# Minibinder substitutions against a RimI-like acetylase

The surface this binder covered in the models combined helices, strands and loops, with aromatic and aliphatic side chains lying among polar and charged groups. It belongs to a ribosomal protein S18 acetylase RimI-like enzyme from Micrococcaceae. All structures and binding effects described here were computed, and none was measured.

Target sequence: MTDTQTFSTSIGDLSIELAAPEHYQHVGELTAESYFAAGHFDSPDNEYLDFVRKVAERAAQTEIYVVRREEEIIGSMTLIRAGSDYADIARADELEIRMLSVDPAAQRRGVGRSMVQAAIERARLIPGINAVSLTTGSSWDSARGLYESLGFIHYPERDWFVPNTDIELVVYAYSLQPRRIQPGSR

Starting binder, 65 residues: MSKRKLSDDFMLVRMSDFMAHLDLAKRRAKAELKKAGKPNGPIIFSEEDVKMLRKMMDEFEELSK

Predicted structure:
């Protein structure tokens, strides 16, 4: 039997827990609907949205977490290790966050922040994992500021350009190793 | 006319949406390389995918001011 992981949140009536098979259909629809509602996919039947709905296949290679308010799933995220088909930038000692979604009706409650914090706490529990990592657009100052406020650090040597474009993506990571403490130096 | 500041949740979802489109563009480029018999060739995105990625980048940059 697999261990169930549940994380407390600072939002009193919410919990974050590993998705069980009975959650998978709802996770797929929440995520696909969230992406389609943003307005850049041409059809709800787009091949990538169908890929997003294949949650059982994703869960076989990743860890999918859901945010629940009582019986309702209002958010999800996918935590990914290097070697998975779903990994984009993860190094062997990193846990990567992808496919984060929040129900529009539940936005502005800090659900996304709580999920990112839970990802950090999850990473502390996995032997051999030293950081949580993700990528974002270089010109998205507010998104970069959000991750910096959560303790993520920009690693410029890992930045890259989308092929045949001038679109720059940047890599952020939260290191799990204790910071060196040098009080009063110097 | 002032603009409302975007919530953290909205920003995180829009980032995920952009990364989804980037993944789709990569899948299409790899499929074209395989179809051409050049699976190890350089990744080159289509003009249409580049236009969409540019549009999304610019929209989010404007929203995140």

The binder's first helix made most of the contacts, with more coming from a connecting loop and a second helix. Each mutant was built on the working design, meaning the best so far, and compared with it. Substitutions are always in the binder, and target residues are labelled as such.

## The binder's loops

The first mutant carried I44L, at a connecting-loop isoleucine that only grazed target N164. Predicted binding was about the same. The leucine settled against N164, but a little more hydrocarbon beside a polar side chain probably offered little, and I44 stayed.

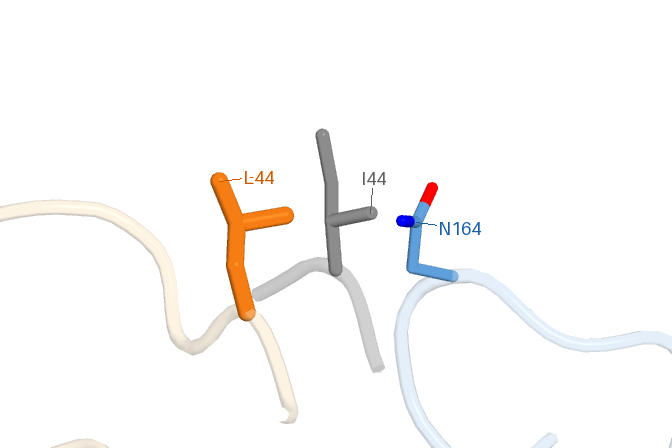
I44L beside target N164, with the old side chain in gray, the new one in orange and target residues in blue. In every panel, a dashed line is a polar contact in that particular model; the discussion ignores those that don't recur across predictions.

Next door, I43M replaced an isoleucine in marginal contact with target P163. This mutant ranked level with the working design and was set aside. Methionine did pack against the proline, though apparently not enough to matter.

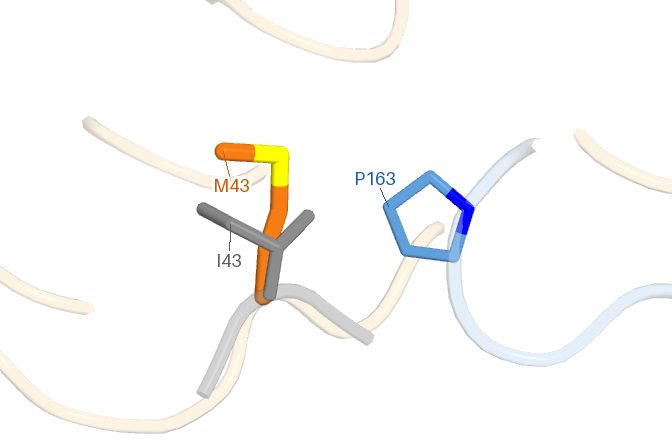
I43M with target P163.

R4K changed an arginine in the N-terminal loop that had no lasting contact with the target. Predicted affinity held steady, and R4 remained. Lysine found no partner either, so the substitution simply kept a positive charge away from the interface.

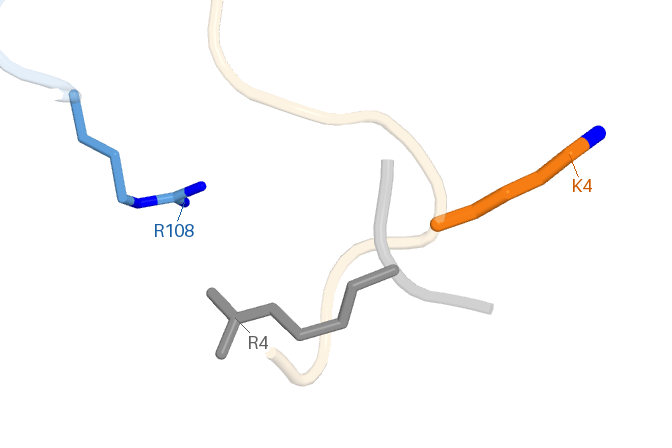
R4K with target R108.

## The surface around target W140

S16V and M57Y came together. In the first helix, S16 touched target Y35 and hydrogen-bonded to the backbone of target L100, while M57 in the second helix lay against target G137, W140 and I167. The ranking hardly moved, and neither was kept. Valine gave up the hydrogen bond and packed against target Y35, M99 and L100. Tyrosine preserved the methionine's contacts and added hydrogen bonds to target S138 and S139. A gain may have offset a loss, or both substitutions may have been neutral.

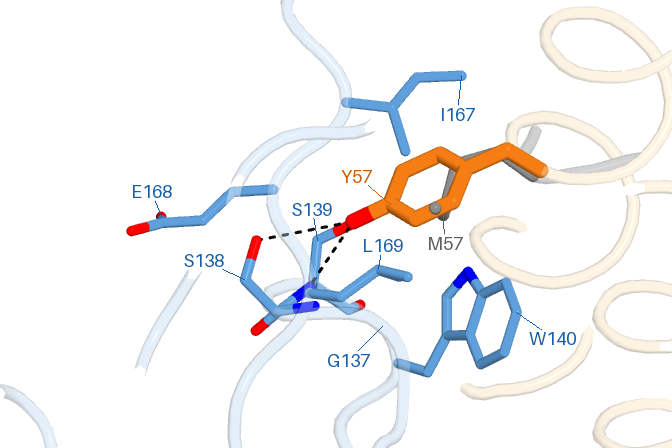
M57Y among target G137, S138, S139, W140 and I167.

F60V shrank a second-helix side chain that rested on target W140. There was no clear predicted gain or loss, so F60 stayed. Valine still reached the tryptophan, suggesting that this contact did not require an aromatic ring.

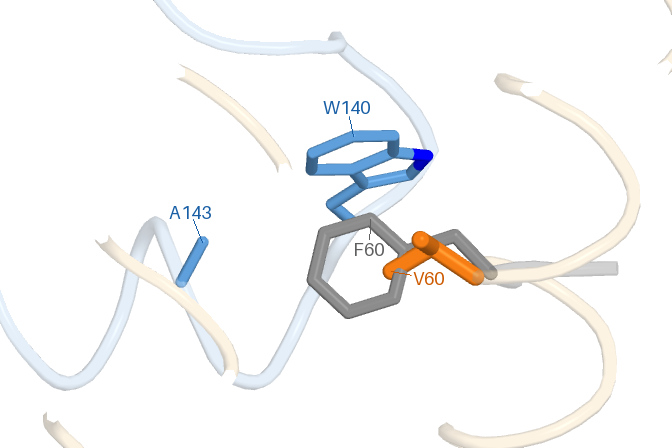
F60V with target W140 and A143.

M15D put a carboxylate in the first helix, where methionine had lain among target T136, W140, A143 and Y147. Predicted binding was stronger, and this became the working design. Aspartate hydrogen-bonded to T136 and Y147 while still packing against T136 and W140. Although partly aromatic, this pocket offers hydroxyl groups, which a polar side chain probably satisfied better than methionine could.

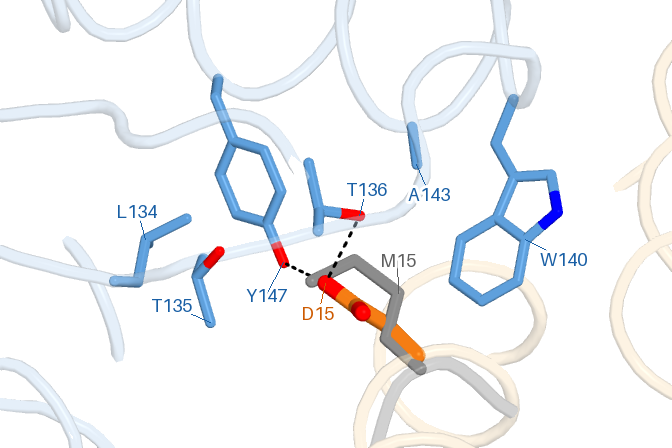
M15D among target T135, T136, W140, A143 and Y147.

D8E was paired with F60M. D8, early in the first helix, touched target L146, and F60 contacted target W140 and A143. The pair ranked about the same and was dropped. The longer glutamate formed a salt bridge with target R113, while methionine kept only the W140 contact. Aspartate made that bridge in other models, so the extra reach may have added nothing.

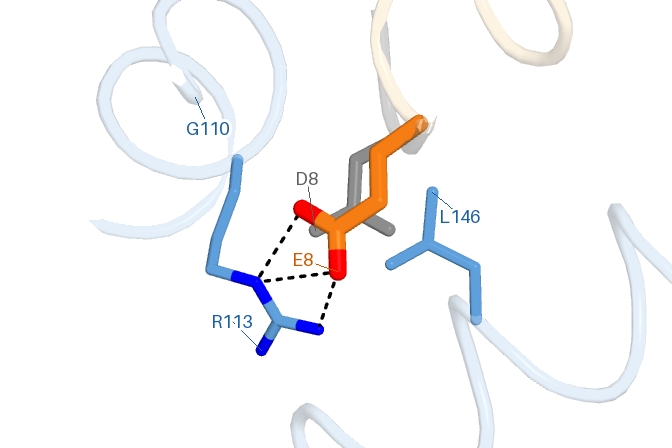
D8E with target G110, R113 and L146.

## The connecting loop and the middle of the first helix

I43M returned, this time with F45L. I43 lay against target P163, while F45 covered target V162 and P163 and used its backbone to hydrogen-bond to target N164. Predicted affinity rose, and both substitutions were carried forward. Both new side chains touched P163, and L45 kept the backbone bond but lost V162. Farther away, binder F10 and V13 gained packing on the target helix bearing S34, Y35 and A38, while some other first-helix contacts disappeared. The local contacts do not explain the gain, although the binder may have reseated itself. I43M had been neutral alone, which points toward F45L, but that was in an earlier background.

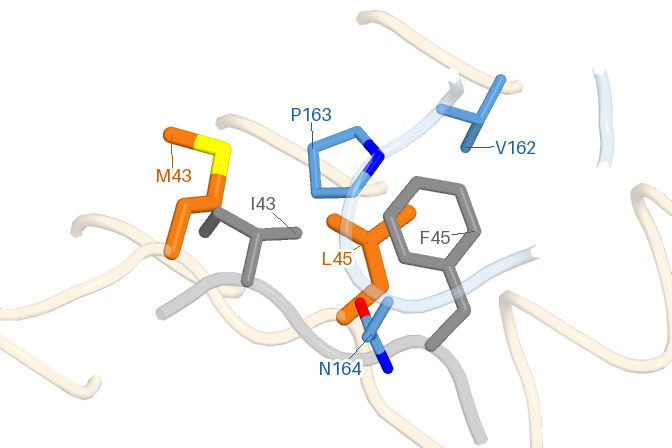
F45L and I43M with target V162, P163 and N164.

D23S and V50E removed an acid from the first helix and added one to the second. D23 touched target F51 and formed a salt bridge with target R98, but also sat near the like charge of target D88. V50 rested on target T165. Predicted binding was essentially unchanged, and neither was adopted. Serine kept F51 and hydrogen-bonded to R98, and glutamate still touched T165. Relief of repulsion may have balanced the lost salt bridge.

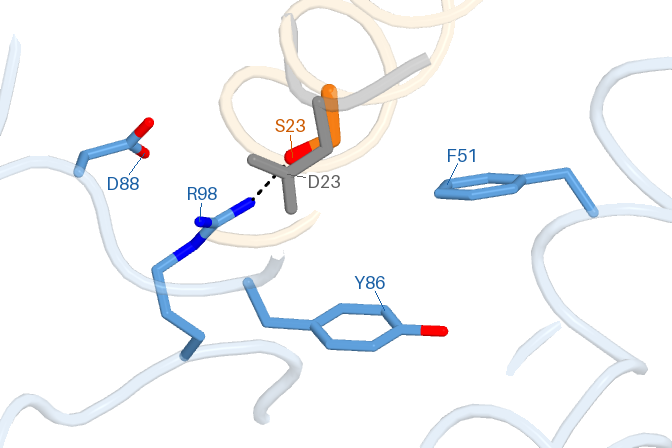
D23S among target F51, Y86, D88 and R98.

D15N was combined with M43I, which restored the original loop residue. D15 had hydrogen-bonded to target T136 and Y147, and M43 had touched target P163. This mutant ranked better and became the working design. Asparagine kept the T136 bond and the packing against target W140, while exchanging the Y147 bond for one to the backbone of target T135. Isoleucine still touched P163. Unlike a carboxylate, an amide can donate a hydrogen bond to a backbone carbonyl, and it costs less to bury. That makes D15N the plausible source of the gain, though it was not tested alone.

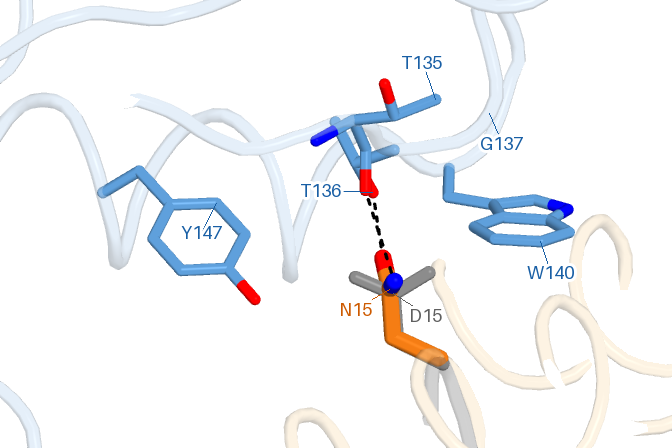
D15N among target T135, T136, G137, W140 and Y147.

## The helix ends near target R108 and S142

D9P altered the start of the first helix, where aspartate touched target V102 and Q107 and hydrogen-bonded to the backbone of target R108, V111 and G112. Predicted affinity stayed about level, and D9 was retained. Proline kept the packing and also touched R108, but could not make those bonds. Neighbouring binder D8 picked up bonds to the backbone of target G110 and G112, so one acid may have covered for the other.

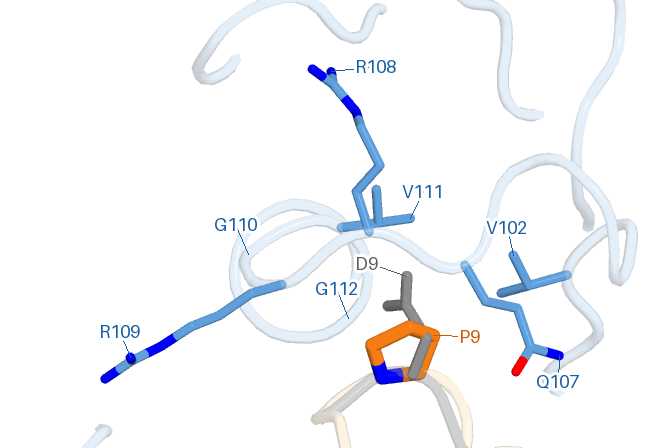
D9P with target V102, Q107, R108, G110, V111 and G112.

D8S was tried with S64T. D8 formed a salt bridge with target R113 and touched target L146. S64, at the end of the second helix, lay against target W140 and hydrogen-bonded to target D141 and S142. The mutant ranked alongside the working design without replacing it. S8 kept only the L146 contact, and T64 simply packed against S142. Binder D9 gained bonds to the backbone of target R109 and G110, which may have compensated for the lost polar contacts.

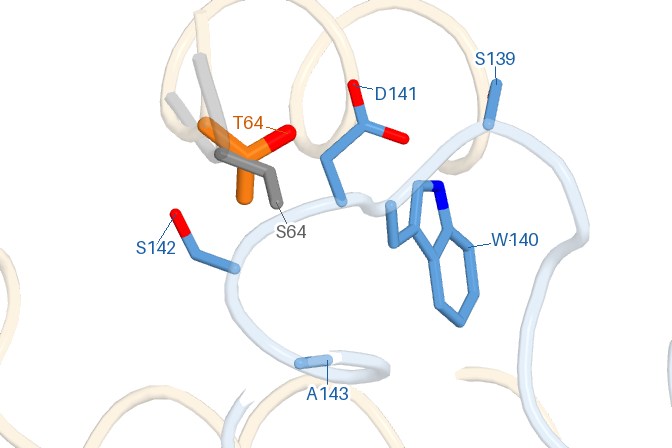
S64T with target S139, W140, D141, S142 and A143.

H21R and S64M replaced a first-helix histidine lying against target F41 and Y48, and the same serine beside target W140, D141 and S142. No appreciable predicted change followed, and neither was kept. Arginine touched target H40 and F41 and bonded to the H40 backbone. Methionine packed against target W140, S142 and A143 while its backbone bonded to D141 and S142. Position 64 appeared to tolerate quite different side chains.

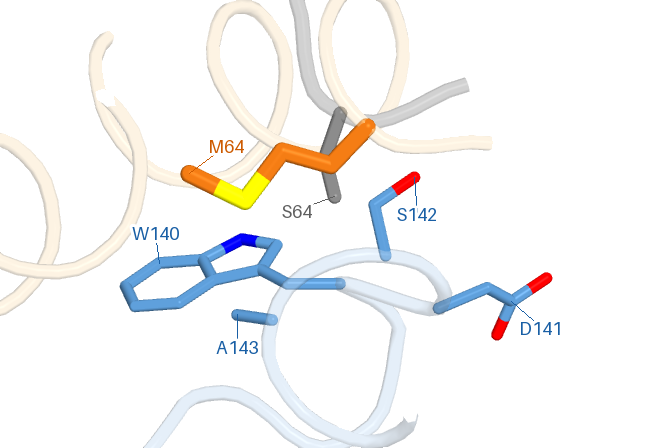
S64M with target W140, D141, S142 and A143.

## The first helix and its flanking loops

D17W was combined with L45S. D17, in the first helix, touched target Y35 and hydrogen-bonded to target Y48, while L45 held target P163 and made the backbone bond to target N164. The predicted loss was large, and the mutant was discarded. Tryptophan lay against target Y35 and G39 without bonding to Y48, and serine made no lasting contact. Binder F18 and M19 also lost their packing on target V162 and W160, respectively. Bulk at position 17, a loosened loop at position 45, or both could have been responsible.

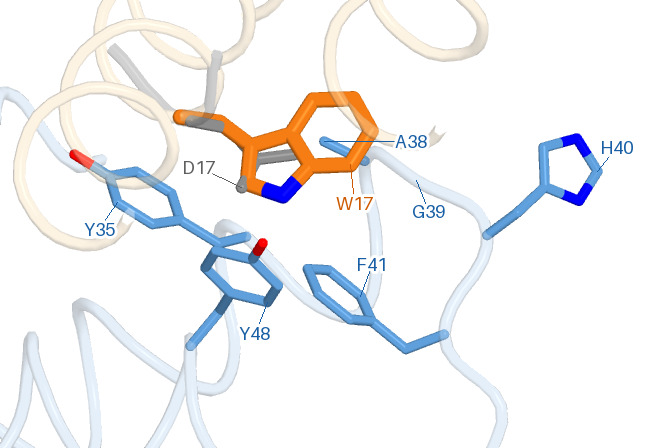
D17W among target Y35, A38, G39, H40, F41 and Y48.

K5E and L45Q changed an N-terminal loop lysine that only brushed target R108, and the leucine beside target P163 and N164. Predicted binding was weaker, so the working design stood. Glutamate was just as marginal against R108. Glutamine merely skimmed target V162 and P163, and the backbone bond to N164 disappeared. Both polar replacements at position 45 had thus lost that bond, suggesting that a hydrophobic side chain held the loop in place, although neither was tested alone.

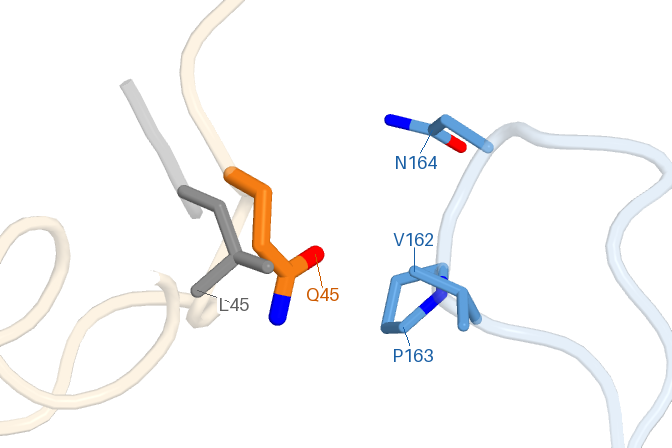
L45Q with target V162, P163 and N164.

K5L changed only that lysine at the fringe of target R108. The ranking was much the same, and K5 stayed. L5 hydrogen-bonded to R108 through its backbone, while binder I44 lost contact with target N164. The side chain at position 5 probably contributed little.

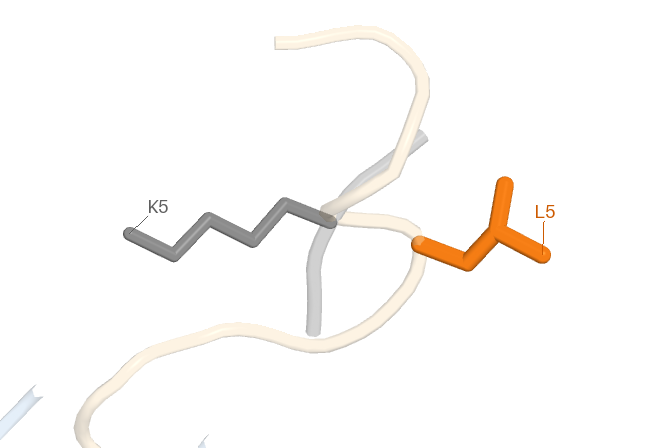
K5L, with no target residue near enough to be drawn.

N15Q and L24F enlarged two first-helix residues. N15 bonded to target T136 and the backbone of target T135, and L24 lay against target E47, Y48 and F51. Predicted affinity neither rose nor fell appreciably, and the pair was not adopted. Glutamine kept the T135 bond and exchanged the T136 bond for one to target Y147. Phenylalanine touched the same residues as leucine. Both sites seemed to have room for a larger side chain of similar chemistry.

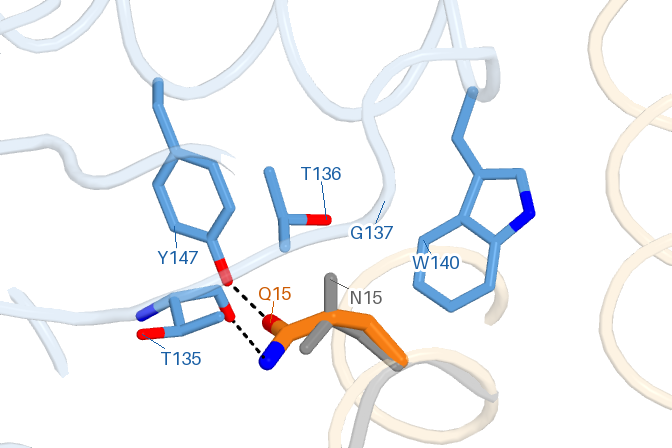
N15Q among target T135, T136, G137, W140 and Y147.

R28M replaced a first-helix arginine that formed a salt bridge with target E47. The mutant ranked worse, and R28 was retained. Methionine scarcely reached E47, binder L24 lost its own contact with that residue, and binder D23 came away from target F51. The charge pair probably helped hold this end of the helix against the target.

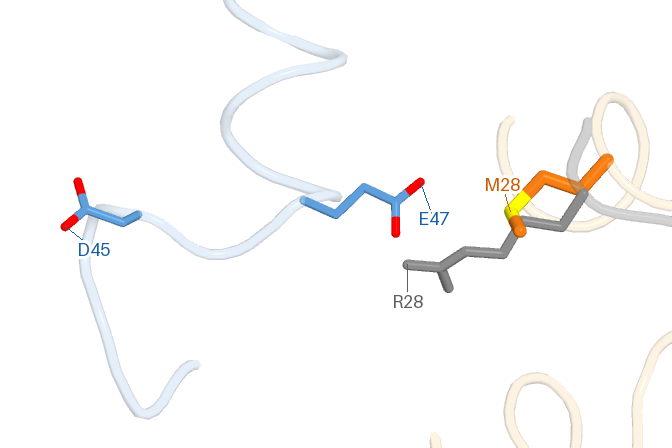
R28M with target D45 and E47.

## The interface as a whole

The best design overall was the one produced by D15N with M43I. It ranked far better than the starting binder, yet differed from it only by M15N and F45L.

Final binder: MSKRKLSDDFMLVRNSDFMAHLDLAKRRAKAELKKAGKPNGPIILSEEDVKMLRKMMDEFEELSK

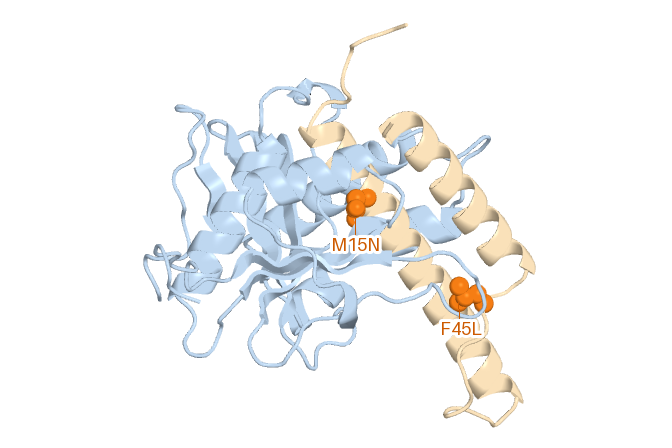
The final complex, with the target in pale blue, the binder in pale orange and the side chains that differ from the start as orange spheres.

The predictions favored a polar side chain at binder position 15, most plausibly a neutral amide, able to hydrogen-bond around target T135 and T136 while resting on target W140. They also favored a hydrophobic residue at position 45 against target P163, with leucine in the best-ranked designs, and arginine at position 28 opposite target E47.

Around these positions, binder L12, V13, F18, M19, L22, L24 and M57 supplied much of the modelled nonpolar contact, though most were never varied. An acid at the start of the first helix met the target backbone near G112. Positions 4, 5, 43, 44, 60 and 64 appeared tolerant, and added contacts often brought no predicted gain.

The clearest thing to avoid was removing the charge at position 28. The predictions also argued against a polar residue at position 45 and against tryptophan in place of binder D17, although both warnings rest on paired substitutions.